Residue Changes in a Nanobody Against a Halobacillus Molybdenum Cofactor Guanylyltransferase

The target is the molybdenum cofactor guanylyltransferase of Halobacillus, an enzyme that joins a guanine nucleotide to the molybdenum cofactor; the sequence used may cover only one of its domains. The binder is a nanobody of 117 residues. Structures and binding outcomes alike are computed estimates, and none has been measured.

Target sequence: MIEPSEVCGAILAGGGSTRMGSDKALLPLGEQTVIERITSELSQCCVRVVINQDQPFPTVDPAIEVVHDIFVNAGPLAGLHAVLNHGSEPFVLVSACDTPFIQKEVFYSMFKEASKETQALVPIYGDRLQPLSGIYSRSLLPVVEQLLQDEQRSMRSLLDQINVQYISDFQSISEDMAGDHFFNMNTQDEYASARTLLRKYL
Starting nanobody sequence: QVQLVESGGGLVQAGDSLRLSCAASGRTSDIVFMGWFRQAPGKERERVASIIVFAGHTDYADSVKGRFTISRDNAKRTLYLQMNTLKPEDTAVYYCAARDEFDKMYWGQGTQVTVSS

Computed backbone of the complex, before any changes:
């Protein structure tokens, strides 16, 4: 297993192909914004938390570092590259900026399944890969750089090149909690659903 | 646009085996999920087995675990369902399904499997 002291939590809030993630991250959800909820949860299972963005993005907590892409306009892989290049923790836990109800308990179940030899650990939920909710070794930096130099921009391009541990069984996690953890907020209807879902956590 | 054509259905005896095939054509490079679903008389359509194409991850309904095997031939763009130790309750129309990266579902016309006691 890996420990929280070995993990940097990173929220990928940039996206050359979409602007919805950045705008939605600032939406209110109770007394916090979406991004504040995500950083608060990551802070409970990671020794450090950073926000990756390719555009100016105001933060409300000065202790949370902002990490900018080095490969500009190069998709989510560029975001991962930036966070792997920043800091020294052996692992990075990636989180999307549109999943406001992530659960530290799910991340702990992933830490138990990972090892020091893990290159990437990627969840499967709802018959879908969840690469923007996964654990990535900092040792991947050279592979990610080569992919970006070869103009590959997708997380899938990385996963094709490395040994990936996929998990679909989240031991001791209820289906209700897993559903909340992986809930994506991309539309106005989903924002309305998020506001209803928030009542569980008040 | 993706087209799915099932084959291999038929009438068999309890305890027999049967192999279903699903040929995929059209824009299949965008497919991220494939699966087999079935609809028995008087029942709703249910998932039988599925595969996440990229990861090779498979999942099965509890009622078929250990008896059925889903597989895919990437070169032929064909999905298979090997059905062993068939039971009368496996009698249904079996549908092939696929989902693309834009979340659109595609369905075949279905193939009948009938298992007599």
């Amino acid at each position: 297993m890996i420990e929280p002291s070995e993990v940097c939590g990173a929220i990928l809030a940039g996206g050359g192909s979409t602007r919805m993630g950045s705008d939605k991250a600032l939406l209110p959800l109770g007394e916090q914004t979406v991004i504040e909820r995500i950083t608060s949860e990551l802070s409970q299972c990671c020794v450090r938390v950073v926000i990756n963005q390719d555009q100016p993005f105001p933060t409300v907590d000065p202790a949370i570092e902002v990490v900018h892409d080095i490969f500009v306009n190069a998709g989510p892989l560029a975001g991962l590259h930036a966070v792997l290049n920043h800091g020294s923790e052996p692992f990075v836990l990636v989180s999307a900026c549109d999943t406001p109800f992530i659960q530290k308990e799910v991340f702990y179940s992933m830490f138990k399944e990972a090892s020091k030899e893990t290159q990437a650990l990627v969840p499967i939920y709802g018959d879908r890969l969840q690469p923007l909710s996964g654990i990535y070794s900092r040792s991947l930096l050279p592979v990610v750089e080569q992919l970006l130099q070869d103009e590959q921009r997708s997380m899938r391009s990385l996963l094709d090149q490395i040994n990936v541990q996929y998990i679909s069984d989240f031991q001791s996690i209820s289906e209700d909690m897993a559903g909340d953890h992986f809930f994506n907020m991309n539309t106005q209807d989903e924002y309305a659903s998020a506001r209803t879902l928030l009542r569980k956590y008040l | 646009q993706v087209q799915l054509v099932e084959s291999g259905g038929g009438l068999v005896q309890a305890g027999d085996s049967l192999r279903l095939s699903c040929a995929a054509s059209g824009r299949t490079s965008d497919i991220v999920f494939m699966g087999w679903f079935r609809q028995a008389p008087g029942k709703e359509r249910e998932r039988v087995a599925s595969i996440i194409v990229f990861a090779g991850h498979t999942d099965y309904a509890d009622s078929v675990k250990g008896r059925f095997t889903i597989s895919r031939d990437n070169a032929k763009r064909t999905l298979y369902l090997q059905m062993n130790t068939l039971k009368p309750e496996d009698t249904a129309v079996y549908y092939c399904a696929a989902r693309d990266e834009f979340d659109k579902m595609y369905w075949g016309q279905g193939t009948q499997v009938t298992v007599s006691s």

Residues are numbered sequentially along each chain, not by an antibody scheme. In the starting model, the nanobody sits on a target surface that mixes greasy and charged side chains. From the binder's CDR1, Phe33 packs against target Asp127. From CDR2, Ile52 lies on target Ile124, Asp127 and Leu129, Phe54 covers Leu129, Arg156, Leu159 and Asp160, Ala55 rests on Tyr166, and His57 touches Ile124. Binder Asp59 lies near target Asp127, a pairing of like charges. From CDR3, the Arg99 side chain hydrogen-bonds to the backbone of target Asp127 and packs on Arg128, despite the like charge there, while Asp103 forms a salt bridge with Arg128.

1. The first mutant carries Ser50Lys, in CDR2. The takeaway for this change is that predicted binding deteriorates sharply, so the starting design stays the best design so far. Ser50 only grazes target Asp127. With Lys50, the model no longer places the nanobody reliably, so no new contacts can be read. Lysine could in principle attract the acidic Asp127; a plausible inference is that its long side chain is too large for this spot.

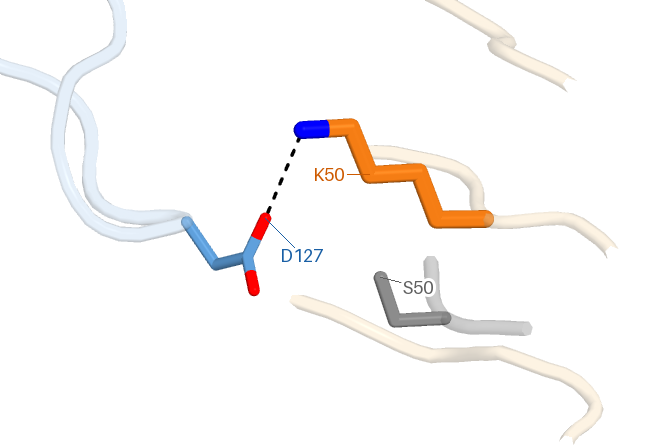
Close-up of Ser50Lys, with the old side chain in gray, the new one in orange and target residue Asp127 in blue. These views use one predicted model apiece and draw its polar contacts as dashes; only those that persist from model to model count as bonds in the text.

2. The next mutant carries Ala55Tyr, also in CDR2. The model suggests that this change leaves affinity for the target far lower than before, and the starting design is kept. Ala55 makes a small contact with target Tyr166. Once tyrosine replaces it, the predicted complex loses its dependable arrangement. The likely reason is size: a large aromatic ring takes the place of a single methyl group.

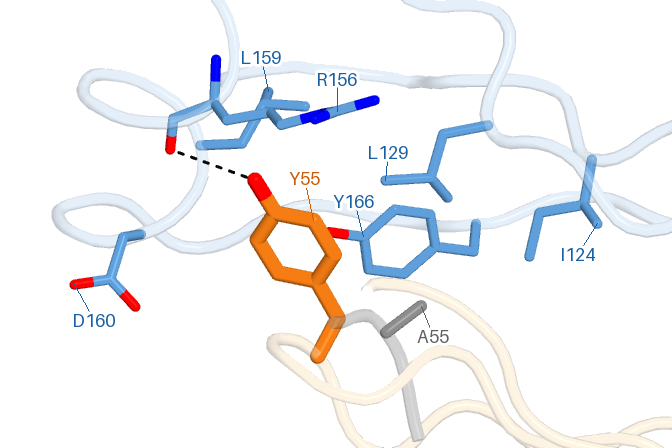
Close-up of Ala55Tyr, with target residues including Leu129, Arg156 and Tyr166.

3. This mutant carries Ser50Gly. When introduced into this binder, the change is predicted to improve binding to the target, and it is carried forward as the new best design so far. The slight contact between Ser50 and target Asp127 disappears, and Gly50 has no lasting contact of its own. The gain therefore does not come from a new interaction at this position; it may reflect a preference for a very small residue here.

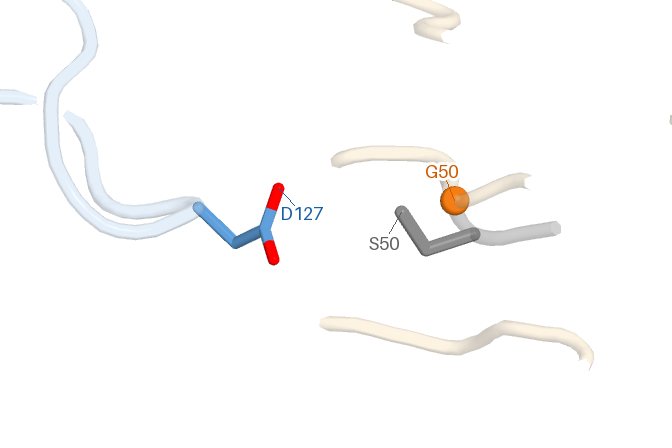
Close-up of Ser50Gly, with target residue Asp127.

4. Two changes are made together, Phe54Tyr in CDR2 and Asp103Gly in CDR3. The double mutant should bind the target far less tightly than the best design so far, according to the prediction, and it is set aside. Before the changes, Phe54 packs on target Arg156, Leu159 and Asp160, and Asp103 pairs with Arg128. Afterwards the modelled placement is unreliable. Glycine has no side chain with which to keep the salt bridge, which may contribute, but the two changes cannot be separated.

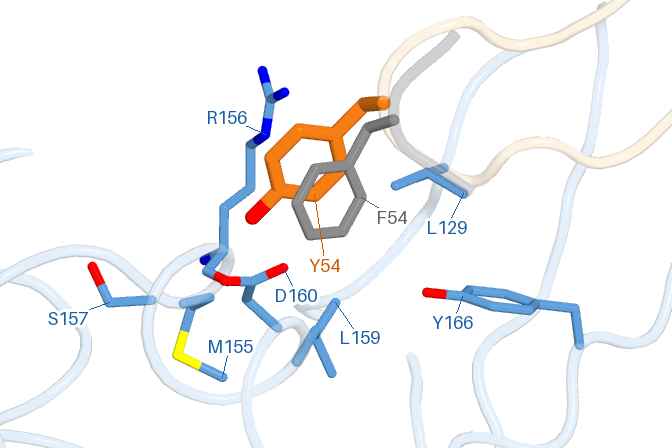
Close-up of Phe54Tyr, laid onto the earlier design's pose, with target residues including Leu129, Arg156 and Asp160.

5. This mutant carries Arg99Trp, in CDR3. The takeaway is a large predicted loss of binding, and the best design so far is unchanged. Arg99 hydrogen-bonds through its side chain to the backbone of target Asp127 and lies along Arg128. With Trp99, no trustworthy interface is predicted. Tryptophan is bulky and uncharged, so the loss of a positive charge near Asp127 is one possible reason.

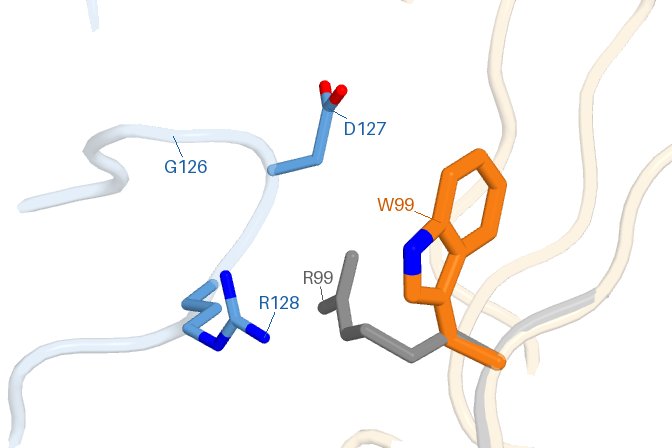
Close-up of Arg99Trp, laid onto the earlier design's pose, with target residues Gly126, Asp127 and Arg128.

6. Four changes are combined: Phe33Tyr, Ile52Val, Ala55Ile and Arg99Ser. The model suggests that they leave affinity for the target far lower than before, and none is kept. They touch the contacts of Phe33 with target Asp127, of Ile52 with Asp127 and Leu129, of Ala55 with Tyr166, and of Arg99 with Asp127 and Arg128. The mutant has no well-defined predicted pose. Serine is short and uncharged, so it cannot replace arginine's reach or charge, but the share of each change remains unknown.

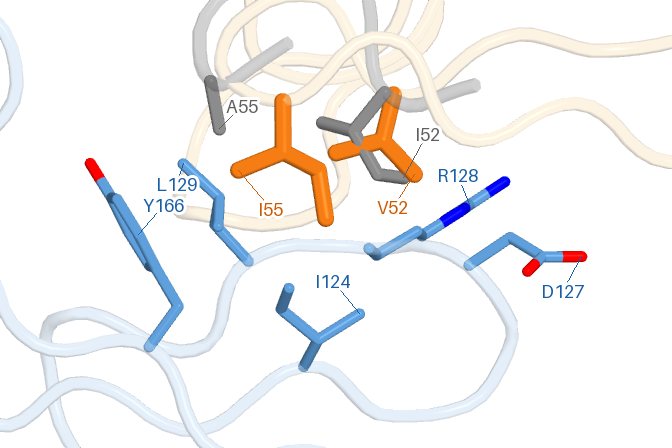
Close-up of Ile52Val and Ala55Ile, with target residues including Ile124, Leu129 and Tyr166.

7. This mutant combines Phe33Tyr, Phe54Asn, Ala55Gly and His57Ser. When introduced into this binder, the set is predicted to impair binding severely, and the best design so far stands. Beforehand, Phe54 covers target Arg156, Leu159 and Asp160, while His57 packs on Ile124 and hydrogen-bonds to Ser168; Phe33 and Ala55 touch Asp127 and Tyr166. The new model offers no interface firm enough to interpret. Most of these changes shrink the side chain, which probably sacrifices packing, though no single one can be blamed.

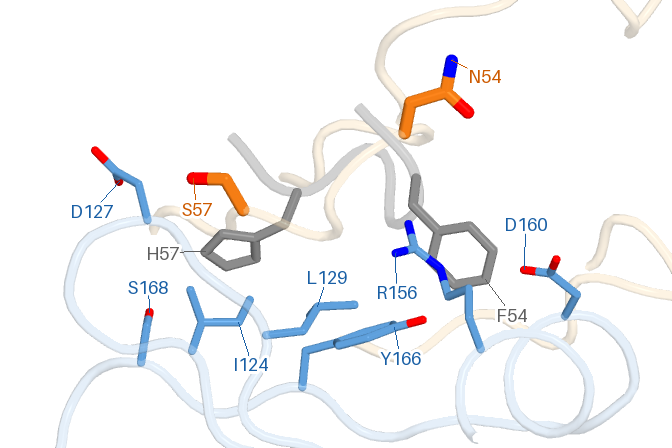
Close-up of Phe54Asn and His57Ser, with target residues including Ile124, Arg156 and Ser168.

8. Here Val32Ala, Phe33Met, Phe54Thr and Ala55Ile are introduced together. The mutant should bind the target about as well as the best design so far, by prediction, and is not carried forward. Val32's faint contact with target Arg156 vanishes, and Met33 only brushes Asp127. Thr54 gives up Phe54's packing but hydrogen-bonds with Arg156, Ile55 reaches Leu129 as well as Tyr166, and the unchanged Ile52 now also packs on Arg128. These gains may offset the losses.

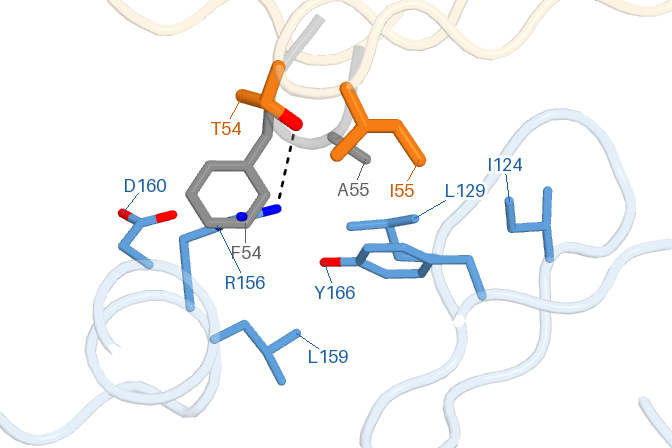
Close-up of Phe54Thr and Ala55Ile, with target residues including Leu129, Arg156 and Tyr166.

9. This mutant combines Phe33Lys, Phe54Asn, Ala55Leu and Arg99Trp. The takeaway is that predicted binding deteriorates greatly, and the best design so far remains. The changes affect contacts with target Asp127 at positions 33 and 99, with Arg156, Leu159 and Asp160 at position 54, and with Tyr166 at position 55. No reliable pose emerges. Arg99Trp alone already brings a large predicted loss in this same background, so it may account for much of the result; what the other three add is unresolved.

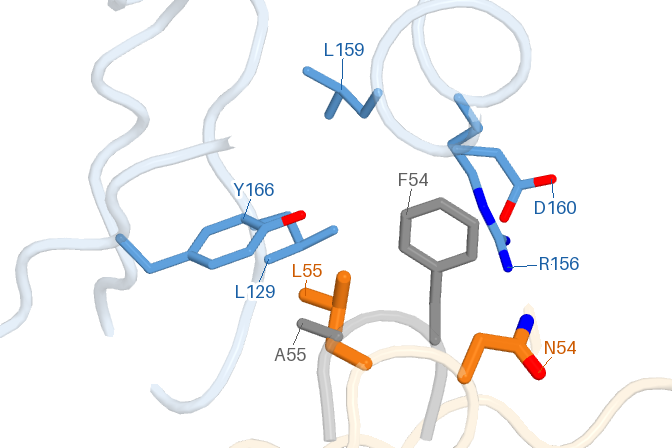
Close-up of Phe54Asn and Ala55Leu, laid onto the earlier design's pose, with target residues including Leu129, Arg156 and Tyr166.

10. Two neighboring CDR2 changes are paired, Phe54Arg and Ala55Pro. The model suggests that they leave affinity for the target higher than before, and both are carried forward. Arg54 exchanges Phe54's contact with target Leu159 for a salt bridge with Asp160, while still packing on Arg156 despite the like charge. Pro55 keeps the contact with Tyr166, and Ile52 also gains packing on Arg128. The new salt bridge is a reasonable explanation, though Pro55 may contribute too.

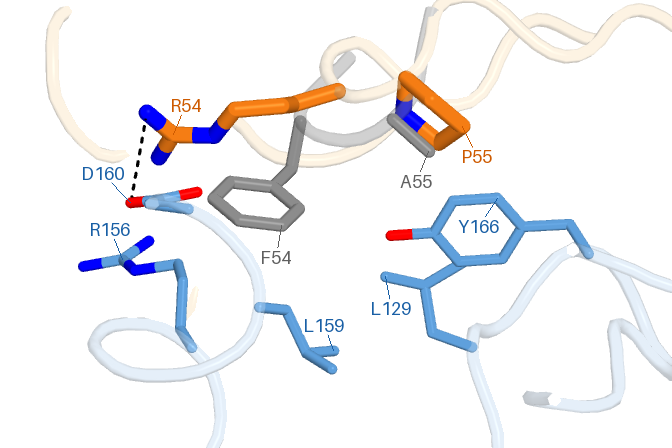
Close-up of Phe54Arg and Ala55Pro, with target residues including Arg156, Asp160 and Tyr166.

11. This mutant carries Lys104Asn, in CDR3. When introduced into this binder, the change has no appreciable predicted effect on binding, and the best design so far is retained. Neither Lys104 nor Asn104 makes a lasting contact with the target. The simplest inference is that the side chain at this position lies outside the interface, so losing its charge matters little.

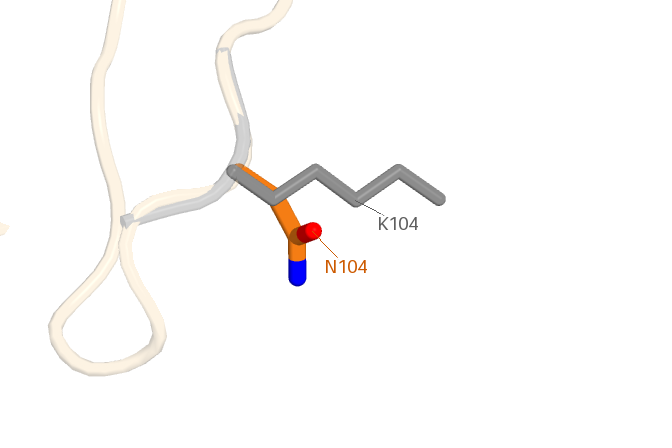
Close-up of Lys104Asn, where no target residue is close enough to be drawn.

12. Pro55Ala in CDR2 is combined with Met105Trp in CDR3. The double mutant should bind the target less tightly than the best design so far, by prediction, and neither change is kept. Ala55 still packs on target Tyr166, and neither Met105 nor Trp105 has a lasting contact. The model even gains a hydrogen bond from the backbone of binder Ser29 to Arg156, and packing of Arg54 on Leu129. The contacts therefore do not explain the loss, nor show which change causes it.

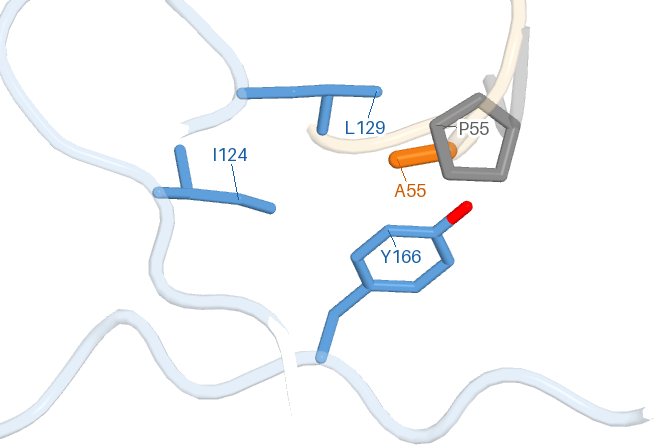
Close-up of Pro55Ala, with target residues Ile124, Leu129 and Tyr166.

13. This mutant carries Arg99Tyr. The takeaway is a large predicted loss of binding, and the best design so far is unchanged. Here the interface can still be read: Tyr99 keeps a side-chain hydrogen bond to the backbone of target Asp127 and packs on both Asp127 and Arg128. The listed contacts alone do not account for so large a drop. As with Trp99, the positive charge is gone, which may matter beside the acidic Asp127.

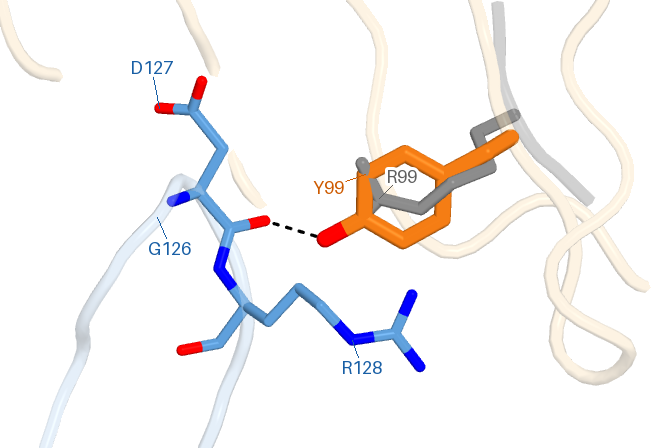
Close-up of Arg99Tyr, with target residues Gly126, Asp127 and Arg128.

14. Four changes are combined: Phe33Thr, Ile52Arg, Glu101Asp and Asp103Gly. The model suggests that they leave affinity for the target far lower than before, and all are dropped. Before them, Phe33 packs on target Asp127, Ile52 spans Ile124, Asp127, Arg128 and Leu129, Glu101 pairs with Arg156, and Asp103 pairs with Arg128. Afterwards the pose is too uncertain to interpret. Arg52 puts a positive charge in a partly greasy patch near Arg128, a likely handicap, but its effect is not isolated.

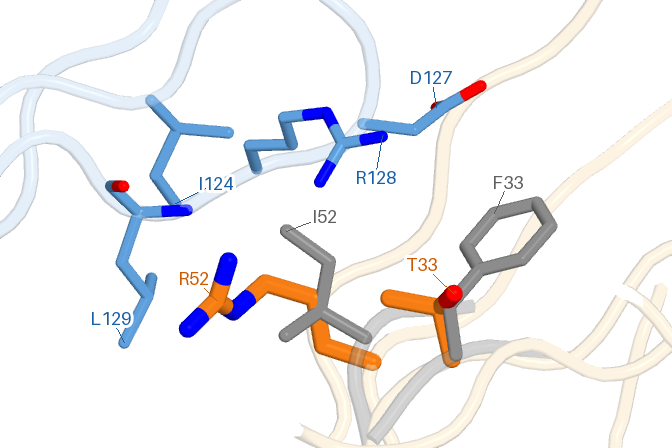
Close-up of Ile52Arg and Phe33Thr, laid onto the earlier design's pose, with target residues Ile124, Asp127, Arg128 and Leu129.

15. This mutant combines Arg54Asp, Arg99Pro, Glu101Asp and Asp103Asn. When introduced into this binder, the set is predicted to impair binding severely, and the best design so far stands. Arg54 had paired with target Asp160, Arg99 had held the backbone of Asp127, and Glu101 and Asp103 had paired with Arg156 and Arg128. No dependable interface remains. Asp54 would face Asp160 with a like charge, and Pro99 lacks arginine's charge; either could contribute, but the effects are not separable.

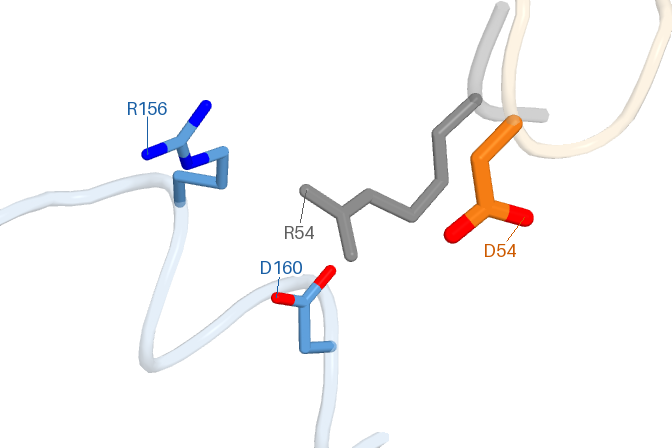
Close-up of Arg54Asp, laid onto the earlier design's pose, with target residues Arg156 and Asp160.

16. Val32Asp, Ile52Val, Pro55Ala and Gly56Asn are introduced together. The mutant should bind the target more tightly than the best design so far, by prediction, and all four changes are carried forward. Asp32 replaces Val32's faint touch with a salt bridge to target Arg156. Val52 keeps its packing on Asp127 and Leu129 but loses Ile124 and Arg128. Ala55 still meets Tyr166, Asn56 makes no lasting contact, and Arg54 gains packing on Leu129. The new salt bridge is the clearest candidate for the gain, though not a proven cause.

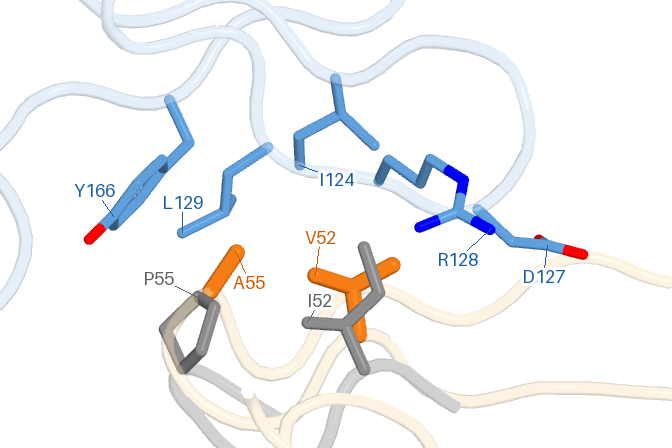
Close-up of Ile52Val and Pro55Ala, with target residues including Ile124, Leu129 and Tyr166.

This last mutant is the best design overall, and its predicted binding is far stronger than that of the starting nanobody. It differs from the start by Val32Asp, Ser50Gly, Ile52Val, Phe54Arg and Gly56Asn; position 55 has returned to alanine.

Final nanobody sequence: QVQLVESGGGLVQAGDSLRLSCAASGRTSDIDFMGWFRQAPGKERERVAGIVVRANHTDYADSVKGRFTISRDNAKRTLYLQMNTLKPEDTAVYYCAARDEFDKMYWGQGTQVTVSS

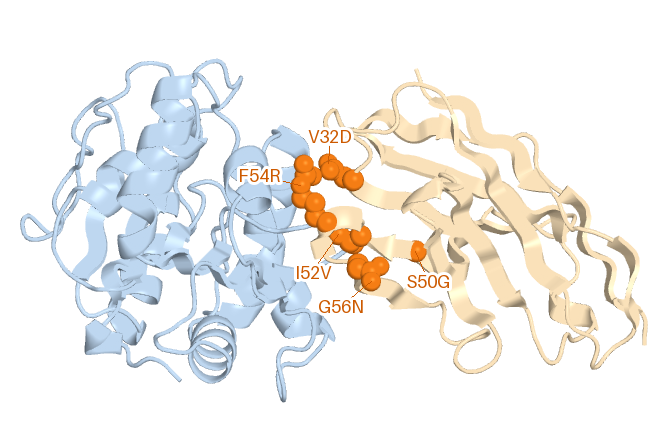
The whole final complex, with the target in pale blue, the binder in pale orange, and the side chains that differ from the start shown as orange spheres.

What this target wants from a binder, as far as the predictions show, is charge matched to its acidic and basic residues around a compact greasy contact. The firmest lesson concerns position 99: the predictions favor arginine, since tryptophan and tyrosine each bring a large loss on their own, and serine and proline appear only in failing combinations. Position 50 favors glycine over serine and disfavors lysine. Position 55 needs something compact: tyrosine alone is strongly disfavored, while the choice between alanine and proline stays open.

Other lessons are less certain because the changes came in groups. At position 54, arginine suits target Asp160, whereas asparagine and aspartate appear only in much weaker mutants. At position 32, aspartate offers a partner for Arg156. Position 52 seems to suit a greasy side chain; valine occurs in both a poor and a good combination, so its own effect is unclear. Keeping Phe33 and Asp103 is prudent, the latter for its salt bridge with Arg128, though neither is tested alone. Position 104 appears tolerant. Binder Asp59, close to the like-charged Asp127, is never varied and remains an open question.